# Antibody Fv variants against an SRPBCC family protein

Target, an SRPBCC family protein from Bacteroidota: MKTIKEKISKELDASPDKVWEVISAVGGVDKWFGSMIKSCKVENGKRFCQTADGIDLVEDILEVNHETKTFRFAIPKQDMLPVEDIVEIMVVRDADNGRATVDWSGSFKATEENGKIAKEAFKNLWTMGLEEMENYIQQNL

Starting Fv, with heavy (H:) and light (L:) chains each numbered sequentially: VH: QITLKESGPTLVKPTQTLTLTCTFSGFNFSFLWSTLSWIRQPPGKALEWLALITSLGVTHNNPSLKSRLTVTKDTSKNQVVLTMTNMDPVDTATYYCARRRTAKPIDYWGQGTLVTVSS VL: DIQMTQSPSSLSTSVGDRVTITCRASQGISNKLAWYQQKPGKAPKLLIYEASSLQSGVASRFSGSGSGTDFTFTISSLQPEDVATYFCQQSYLYQVTFGQGTKLEIK

This is the structural model for those sequences.
Amino acid sequence: MKTIKEKISKELDASPDKVWEVISAVGGVDKWFGSMIKSCKVENGKRFCQTADGIDLVEDILEVNHETKTFRFAIPKQDMLPVEDIVEIMVVRDADNGRATVDWSGSFKATEENGKIAKEAFKNLWTMGLEEMENYIQQNL
Amino acid sequence: QITLKESGPTLVKPTQTLTLTCTFSGFNFSFLWSTLSWIRQPPGKALEWLALITSLGVTHNNPSLKSRLTVTKDTSKNQVVLTMTNMDPVDTATYYCARRRTAKPIDYWGQGTLVTVSS
Amino acid sequence: DIQMTQSPSSLSTSVGDRVTITCRASQGISNKLAWYQQKPGKAPKLLIYEASSLQSGVASRFSGSGSGTDFTFTISSLQPEDVATYFCQQSYLYQVTFGQGTKLEIK
């Protein structure tokens, strides 16, 4: 088992404040990422989600920092991917023309073979998520 | 209802290229933790995994056969396609399409299609 | 990859007998082992997942145990409809691998 890290960065056609409003709400993932998340509830420092294909997720909320626009969470146990000890970070930065850049990164433990494929799965998931977040903001905020 | 169905030729001559199509329904193949696999079983022998494809087109082929195998998808048609080059009589088998969530075992199999390779 | 070695390759026994089949992985796979039943001309049917968890709709006479590298599948009391080939599958890696199978027959 090795620790594997991955990151994407994407500029959104939305202001940093609007993007951070969506992320820092912690809940509402089913509103902006509905293709993947059917329901989402926040309680006692945890986020309880059900995926659109019926999988239950429990996420530990580790940090919501409004000064640095940083959101950190962990998924200590899950059975969708053959990985362990998932920690994810989303950071909102200023970009040109009043737009935002979002850095979405994470770390996990996996075998070398599983890690190679899982890295691509995370990158694709995060890319889809940021595209849907951008659409949600443009349609609702 | 989740279903998978294999289609394609049932008789192929040696050296020809086999093309098989898996048509699936009843689930959303946009989830990154779901894969579709091709698996074969020669008559009376063990199952052999051939290849997988993820919903976003990442593929992984059995190393012993990888230069012969190509897997592609057409999401608009709910199809995954296996191409296997330079067929030989030892490749005679029932070919299955199968679904897996990647931390779980295969949970749905197609009925399989027997492909006979002979002159 | 991970090789799966299954034993015995065939077994002939009587209705009502206890059946035991073993599967060994070439490296540790935690509890990521599944057992399948395959009848002639049919696709495999999942019986046991995560070494010991019974799939919905599967009879309680089927059970599994083990972790790491050594796994056991048991039929507590063999029934006539259990005549089939049984095999294990590791689900630890994206590339699944299968045991060679055990052909189960009734005397």
């Amino acid at each position: 088992m090795k620790t594997i890290k991955e990151k994407i960065s994407k500029e959104l056609d939305a202001s940093p404040d609007k993007v951070w409003e969506v992320i820092s709400a912690v809940g509402g993932v089913d509103k902006w990422f509905g293709s993947m998340i059917k329901s989402c509830k926040v309680e006692n420092g945890k986020r309880f989600c059900q995926t659109a294909d019926g999988i239950d997720l429990v996420e530990d909320i580790l940090e919501v920092n409004h000064e640095t626009k940083t959101f950190r969470f962990a998924i200590p146990k899950q059975d969708m991917l053959p990985v362990e000890d998932i920690v994810e970070i989303m950071v909102v930065r200023d970009a040109d023309n009043g737009r935002a850049t979002v850095d979405w990164s994470g770390s996990f433990k996996a075998t070398e073979e599983n890690g190679k494929i899982a890295k691509e799965a995370f990158k694709n998931l995060w890319t889809m998520g940021l595209e849907e977040m951008e659409n949600y903001i443009q349609q609702n905020l | 209802q989740i279903t998978l169905k294999e289609s394609g030729p049932t008789l192929v001559k040696p050296t020809q290229t086999l093309t098989l199509t898996c048509t699936f329904s009843g689930f959303n193949f946009s989830f990154l933790w779901s894969t579709l696999s091709w698996i074969r079983q020669p008559p009376g022998k063990a199952l052999e995994w051939l290849a997988l494809i993820t919903s976003l087109g990442v593929t992984h082929n059995n190393p012993s056969l990888k230069s012969r195998l190509t897997v592609t998808k057409d999401t608009s048609k709910n199809q995954v396609v296996l191409t296997m080059t330079n067929m030989d009589p030892v490749d005679t088998a029932t070919y299955y399409c199968a679904r897996r969530r990647t931390a779980k075992p295969i949970d749905y199999w197609g009925q399989g299609t027997l492909v006979t390779v002979s002159s | 990859d991970i090789q799966m070695t299954q034993s015995p390759s065939s077994l002939s026994t009587s209705v009502g007998d206890r059946v035991t089949i073993t599967c060994r992985a070439s490296q540790g796979i935690s509890n990521k082992l599944a057992w399948y039943q395959q009848k002639p001309g049919k696709a495999p049917k999942l019986l046991i997942y995560e070494a010991s968890s019974l799939q919905s709709g599967v009879a309680s006479r089927f059970s599994g145990s083990g972790s790491g590298t050594d796994f056991t599948f048991t039929i507590s009391s063999l029934q006539p409809e259990d005549v089939a080939t049984y095999f294990c599958q590791q689900s630890y890696l994206y590339q699944v691998t299968f045991g060679q199978g055990t052909k189960l027959e009734i005397k």

All structures and outcomes here come from computation, not measurement.

## Round 1

For H:Thr102Tyr with H:Ala103Phe, the predicted binding verdict is unfavorable against the starting design, which remains the template.

Both original CDR-H3 residues hydrogen-bond to the backbone of target Met80. The tyrosine instead lies against target Met80, Leu81, Pro82 and Ile117, while the phenylalanine reaches only Pro82. Both bonds disappear, and L:Tyr94 trades its packing against target Pro82 and Asn114 for Glu113. Together, the rings may be too bulky for a close approach to this loop.

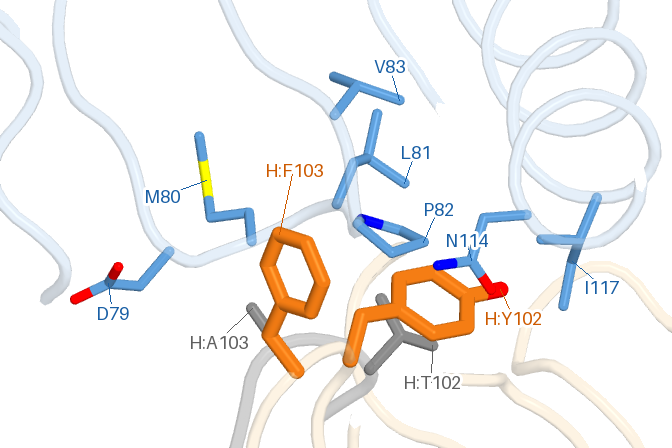
H:Thr102Tyr and H:Ala103Phe near target Met80, Pro82 and Ile117, with old side chains gray, new ones orange and target residues blue. Dashes in these pictures mark polar contacts in a single prediction; the text counts only contacts that most of the models share.

## Round 2

The predicted effect of H:Phe31Tyr on binding is neutral, and the template stays.

This CDR-H1 phenylalanine rests against target Met36, Ala52 and Asp53, whereas tyrosine keeps only Ala52. H:Ala103 also loses its packing with target Met80. These losses cost little, suggesting that the ring at H:31 is not a major anchor.

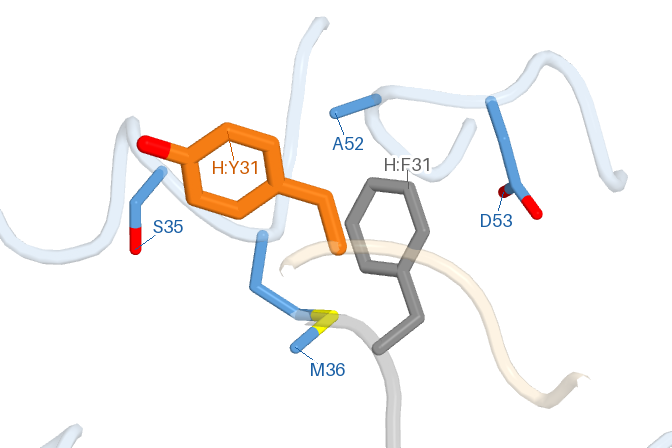
H:Phe31Tyr beside target Ser35, Met36, Ala52 and Asp53.

## Round 3

The variant with H:Phe31Trp, H:His60Asp and H:Lys104Phe is predicted to be a better binder than the template, and replaces it.

Tryptophan retains only the contact with target Asp53. In CDR-H2, aspartate stays against target Ile117 and adds a negative charge. In CDR-H3, phenylalanine replaces a salt bridge to target Asp79 with packing. H:Leu56 gains target Ala121, but H:Trp33 and H:Thr102 each lose a hydrogen bond. These mixed changes do not explain the gain, and no single edit can take the credit.

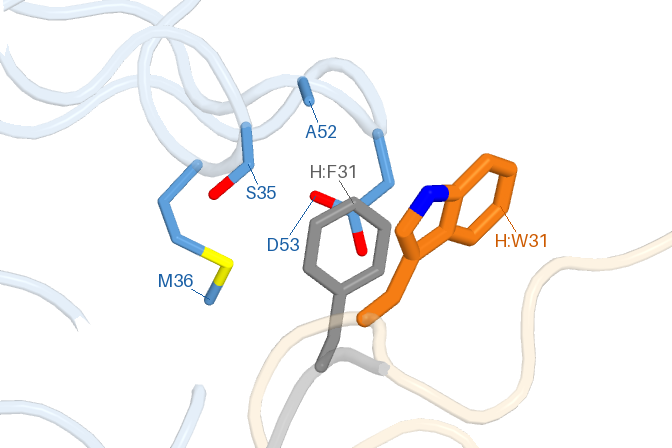
H:Phe31Trp with target Met36, Ala52 and Asp53.

## Round 4

Carrying H:Leu32Tyr, H:Asp60Gly and H:Arg101Val, the modelled complex appears far less stable than the template. The edits are dropped.

In CDR-H1, H:Leu32 meets target Met36 and Thr51, but tyrosine finds no lasting partner. Glycine has no side chain to lay against target Ile117. In CDR-H3, valine loses arginine's hydrogen bond to the backbone of target Asp53 and only grazes Ile55. A restored bond from H:Thr102 to target Met80 apparently cannot compensate.

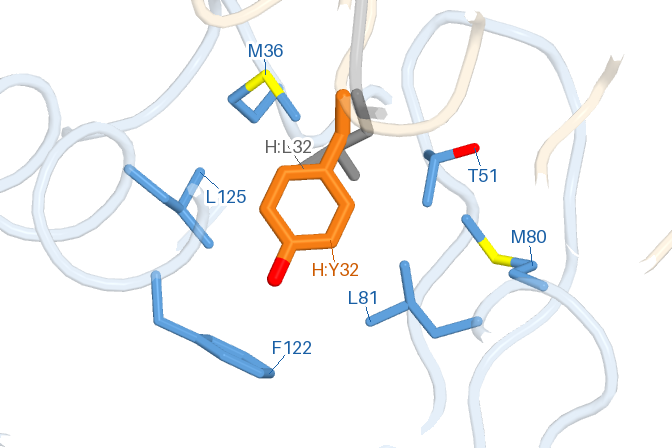
H:Leu32Tyr with target Met36, Thr51, Met80 and Leu125.

## Round 5

Predicted binding under L:Leu93Tyr and L:Tyr94Asn is severely impaired, so the template stands.

These CDR-L3 residues cover target Pro82, Thr111, Asn114 and Ile117 in the template, and the L:Tyr94 backbone hydrogen-bonds to Asn114. The variant cannot be placed reliably, leaving its contacts unknown. Losing the broad ring at L:94 is a plausible cause, as is crowding at L:93.

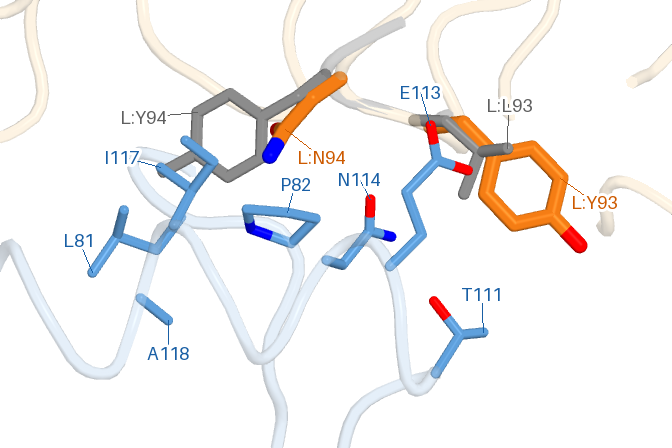
L:Leu93Tyr and L:Tyr94Asn with target Pro82, Thr111, Asn114 and Ile117.

## Round 6

The variant with H:Asp60Ile, L:Glu50Ser and L:Leu93His loses much of its predicted affinity and is set aside.

In the template, H:Asp60 contacts target Ile117, L:Leu93 contacts target Thr111 and Asn114, and L:Glu50 in CDR-L2 sits near the similarly charged target Asp79. Serine should ease that repulsion, but any benefit is outweighed. The new binding geometry is too uncertain to show why.

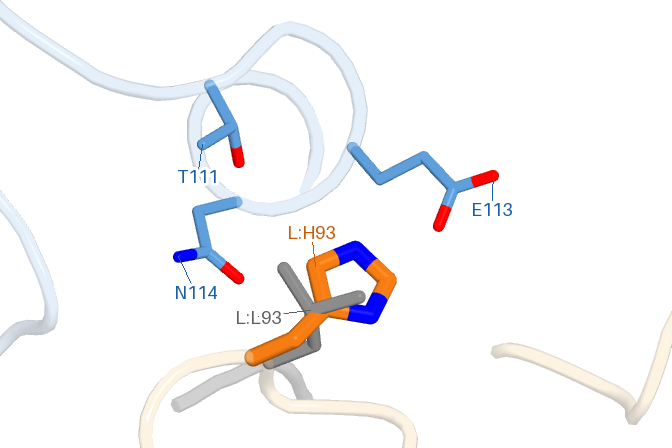
L:Leu93His with target Thr111, Glu113 and Asn114.

## Round 7

For H:Val58Leu, the computed binding verdict is strongly unfavorable. Valine stays.

This CDR-H2 valine spans target Ile117 and Glu120, about a helical turn apart. Leucine holds only Glu120, and H:Thr102 swaps packing on target Met80 for a hydrogen bond. Both side chains are hydrophobic, so shape probably matters: the shorter, beta-branched valine seems to fit the helix more closely.

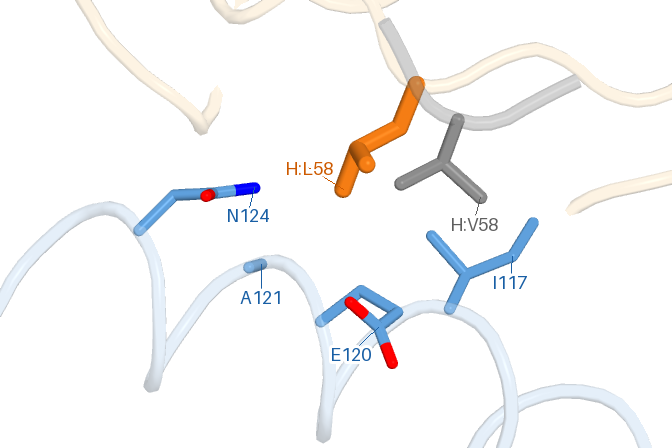
H:Val58Leu beside target Ile117, Glu120, Ala121 and Asn124.

## Round 8

The effect of H:Trp31Thr with H:Gly57Asn on predicted binding is a large improvement. Both edits enter the template.

Where tryptophan leans on target Asp53, threonine lightly brushes Ser35, Met36, Ala52 and Asp53. In CDR-H2, asparagine just reaches target Asn124, where glycine has no stable contact. H:Trp33 gains packing with target Ile55, while H:Thr102 loses its packing with Met80. A smaller residue at H:31 may let CDR-H1 settle better, although the two edits are not separated.

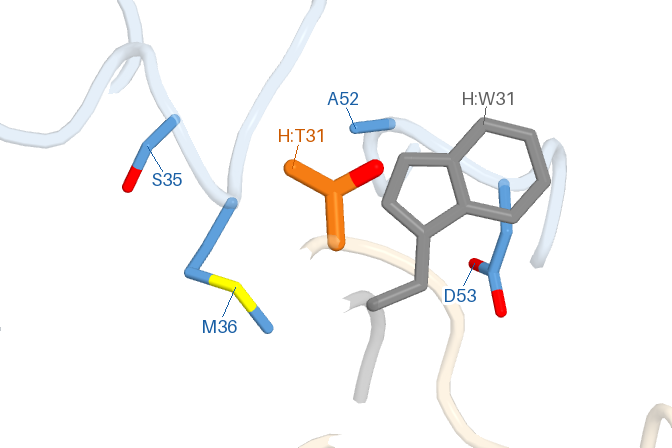
H:Trp31Thr beside target Ser35, Met36, Ala52 and Asp53.

## Round 9

With H:Thr31Tyr, H:Asn57Gly and L:Tyr92Leu, the Fv is expected to be a far worse binder than the template, which is retained.

Tyrosine exchanges threonine's light contacts for packing on target Ser35, and H:Trp33 loses target Ile55. Glycine, like asparagine, only skims target Asn124. In CDR-L3, leucine keeps the backbone hydrogen bond to target Asn114 but gives up tyrosine's contact with Thr111. Either packing loss could contribute.

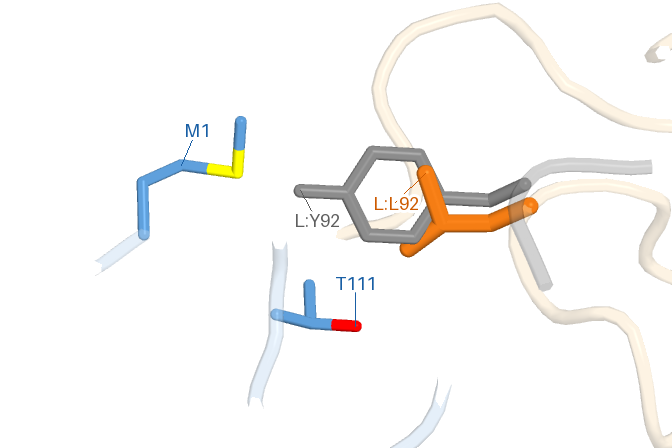
L:Tyr92Leu with target Met1 and Thr111.

## Round 10

Carrying H:Thr31Tyr, H:Phe104Ile and L:Gln95Leu, the complex is modelled as much less stable than the template. None is kept.

Tyrosine settles against target Ser35 and Ala52, while H:Trp33 trades target Ile55 for Phe122. Neither residue at H:104 holds a contact here, and the faint contacts of L:95 in CDR-L3 shrink to target Glu113. As in round 9, a ring at H:31 may displace H:Trp33, but the accompanying edits leave this unproven.

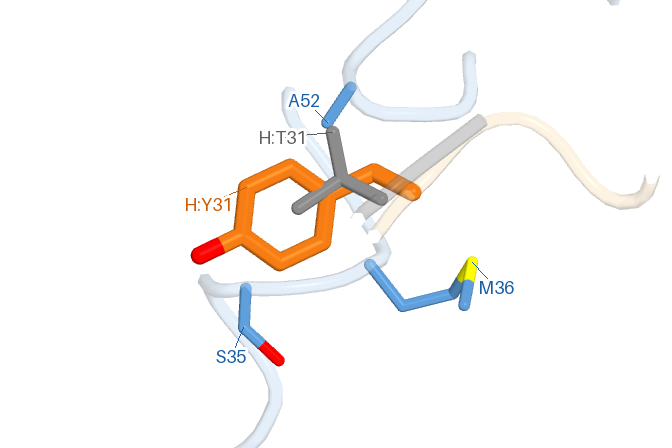
H:Thr31Tyr beside target Ser35, Met36 and Ala52.

## Round 11

Computed binding under H:Leu32His and H:Trp33Met is roughly preserved, and the template is unchanged.

Leucine at H:32 now lies against target Asp53, as does histidine. Methionine keeps tryptophan's contacts with target Met36, Met80 and Leu81 and its backbone hydrogen bond to Asp53, but loses packing with Thr51, Asp53, Ile55 and Leu125. A flexible hydrophobic side chain may suffice for this nonpolar patch, unless histidine is offsetting a loss.

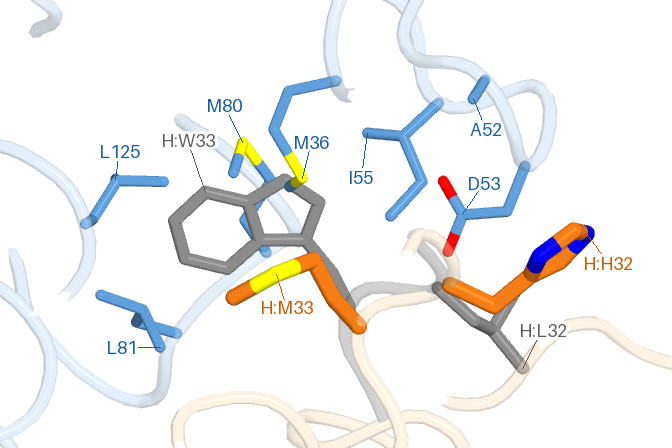
H:Leu32His and H:Trp33Met with target Met36, Asp53, Met80 and Leu81.

## Round 12

The H:Ser30Tyr variant keeps about the same predicted affinity and is not adopted.

Either side chain at this CDR-H1 position merely grazes target Met36. H:Thr102 gains packing with target Met80 as H:Trp33 loses Met36. The position seems peripheral, with room for a ring but little for it to grip.

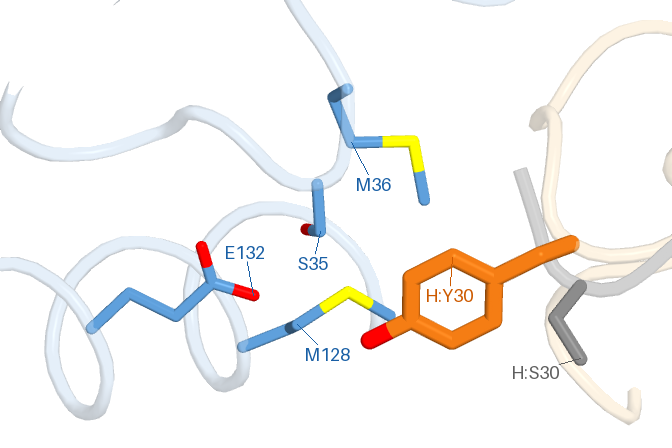
H:Ser30Tyr with target Ser35, Met36, Met128 and Glu132.

## Round 13

For H:Leu32Ser, the predicted binding verdict is favorable, and the edit joins the template.

Leucine presses against target Asp53, while serine hardly reaches it. H:Thr102 gains packing with target Met80, though the same gain brings no net benefit in round 12. A likelier explanation is that a small polar residue lets the aspartate's charge stay hydrated or find a partner.

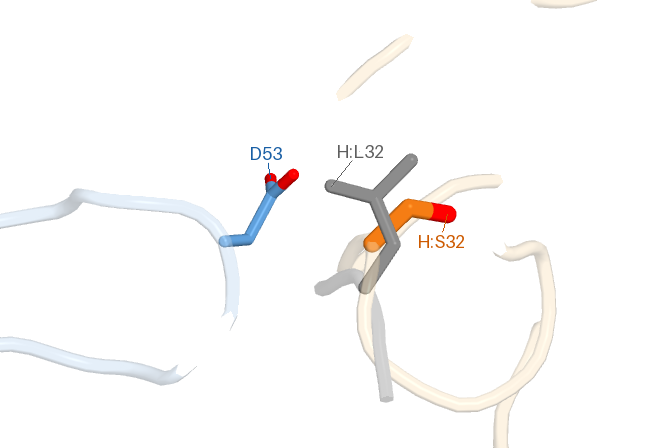
H:Leu32Ser beside target Asp53.

## Round 14

The effect of H:Trp33Val, H:Asp60Met and H:Arg101Trp on modelled binding is a large reduction. The template stands.

Of tryptophan's partners, target Met36, Ile55, Met80, Leu81 and Leu125, valine retains only Met80. Methionine still contacts target Ile117 but cannot form aspartate's salt bridge to Lys116. At H:101, tryptophan lies against target Asp53 and Ile55 without arginine's salt bridge to Asp53. Lost hydrophobic burial and lost charge pairing are both plausible causes.

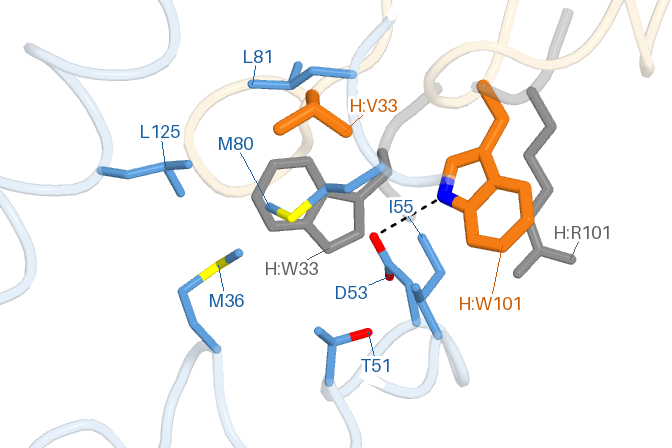
H:Trp33Val and H:Arg101Trp with target Met36, Asp53, Ile55 and Met80.

## Final design

The best design is the round 13 variant, predicted to bind far better than the start, with a confidently modelled interface. Its net edits are H:Phe31Thr, H:Leu32Ser, H:Gly57Asn, H:His60Asp and H:Lys104Phe.

Final sequence: VH: QITLKESGPTLVKPTQTLTLTCTFSGFNFSTSWSTLSWIRQPPGKALEWLALITSLNVTDNNPSLKSRLTVTKDTSKNQVVLTMTNMDPVDTATYYCARRRTAFPIDYWGQGTLVTVSS VL: DIQMTQSPSSLSTSVGDRVTITCRASQGISNKLAWYQQKPGKAPKLLIYEASSLQSGVASRFSGSGSGTDFTFTISSLQPEDVATYFCQQSYLYQVTFGQGTKLEIK

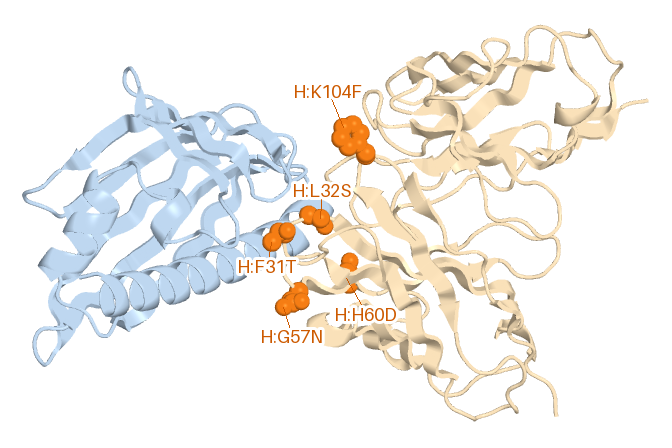
The whole final complex, with the target pale blue, the binder pale orange and side chains that differ from the start as orange spheres.

## What the predictions favor

The predictions favor a sizeable hydrophobic residue at H:33, tryptophan or possibly methionine, against target Met36, Met80 and Leu81. Nearby, small polar residues do best: serine at H:32 and, less certainly, threonine at H:31, whose gain is shared with H:Asn57.

Along the target helix from Ile117 to Leu125, the favored design packs H:Leu52, H:Leu56 and the compact H:Val58. It pairs H:Asp60 with target Lys116 and H:Arg101 with target Asp53, while H:Thr102 hydrogen-bonds to the backbone of target Asp79. L:Tyr92, L:Leu93 and L:Tyr94 supply aromatic and aliphatic cover around target Pro82, Thr111 and Asn114.

The predictions argue directly against leucine at H:58. From combined edits only, they also disfavor paired rings at H:102 and H:103, a small residue at H:33, uncharged replacements for the salt-bridging residues, and removal of the CDR-L3 tyrosines.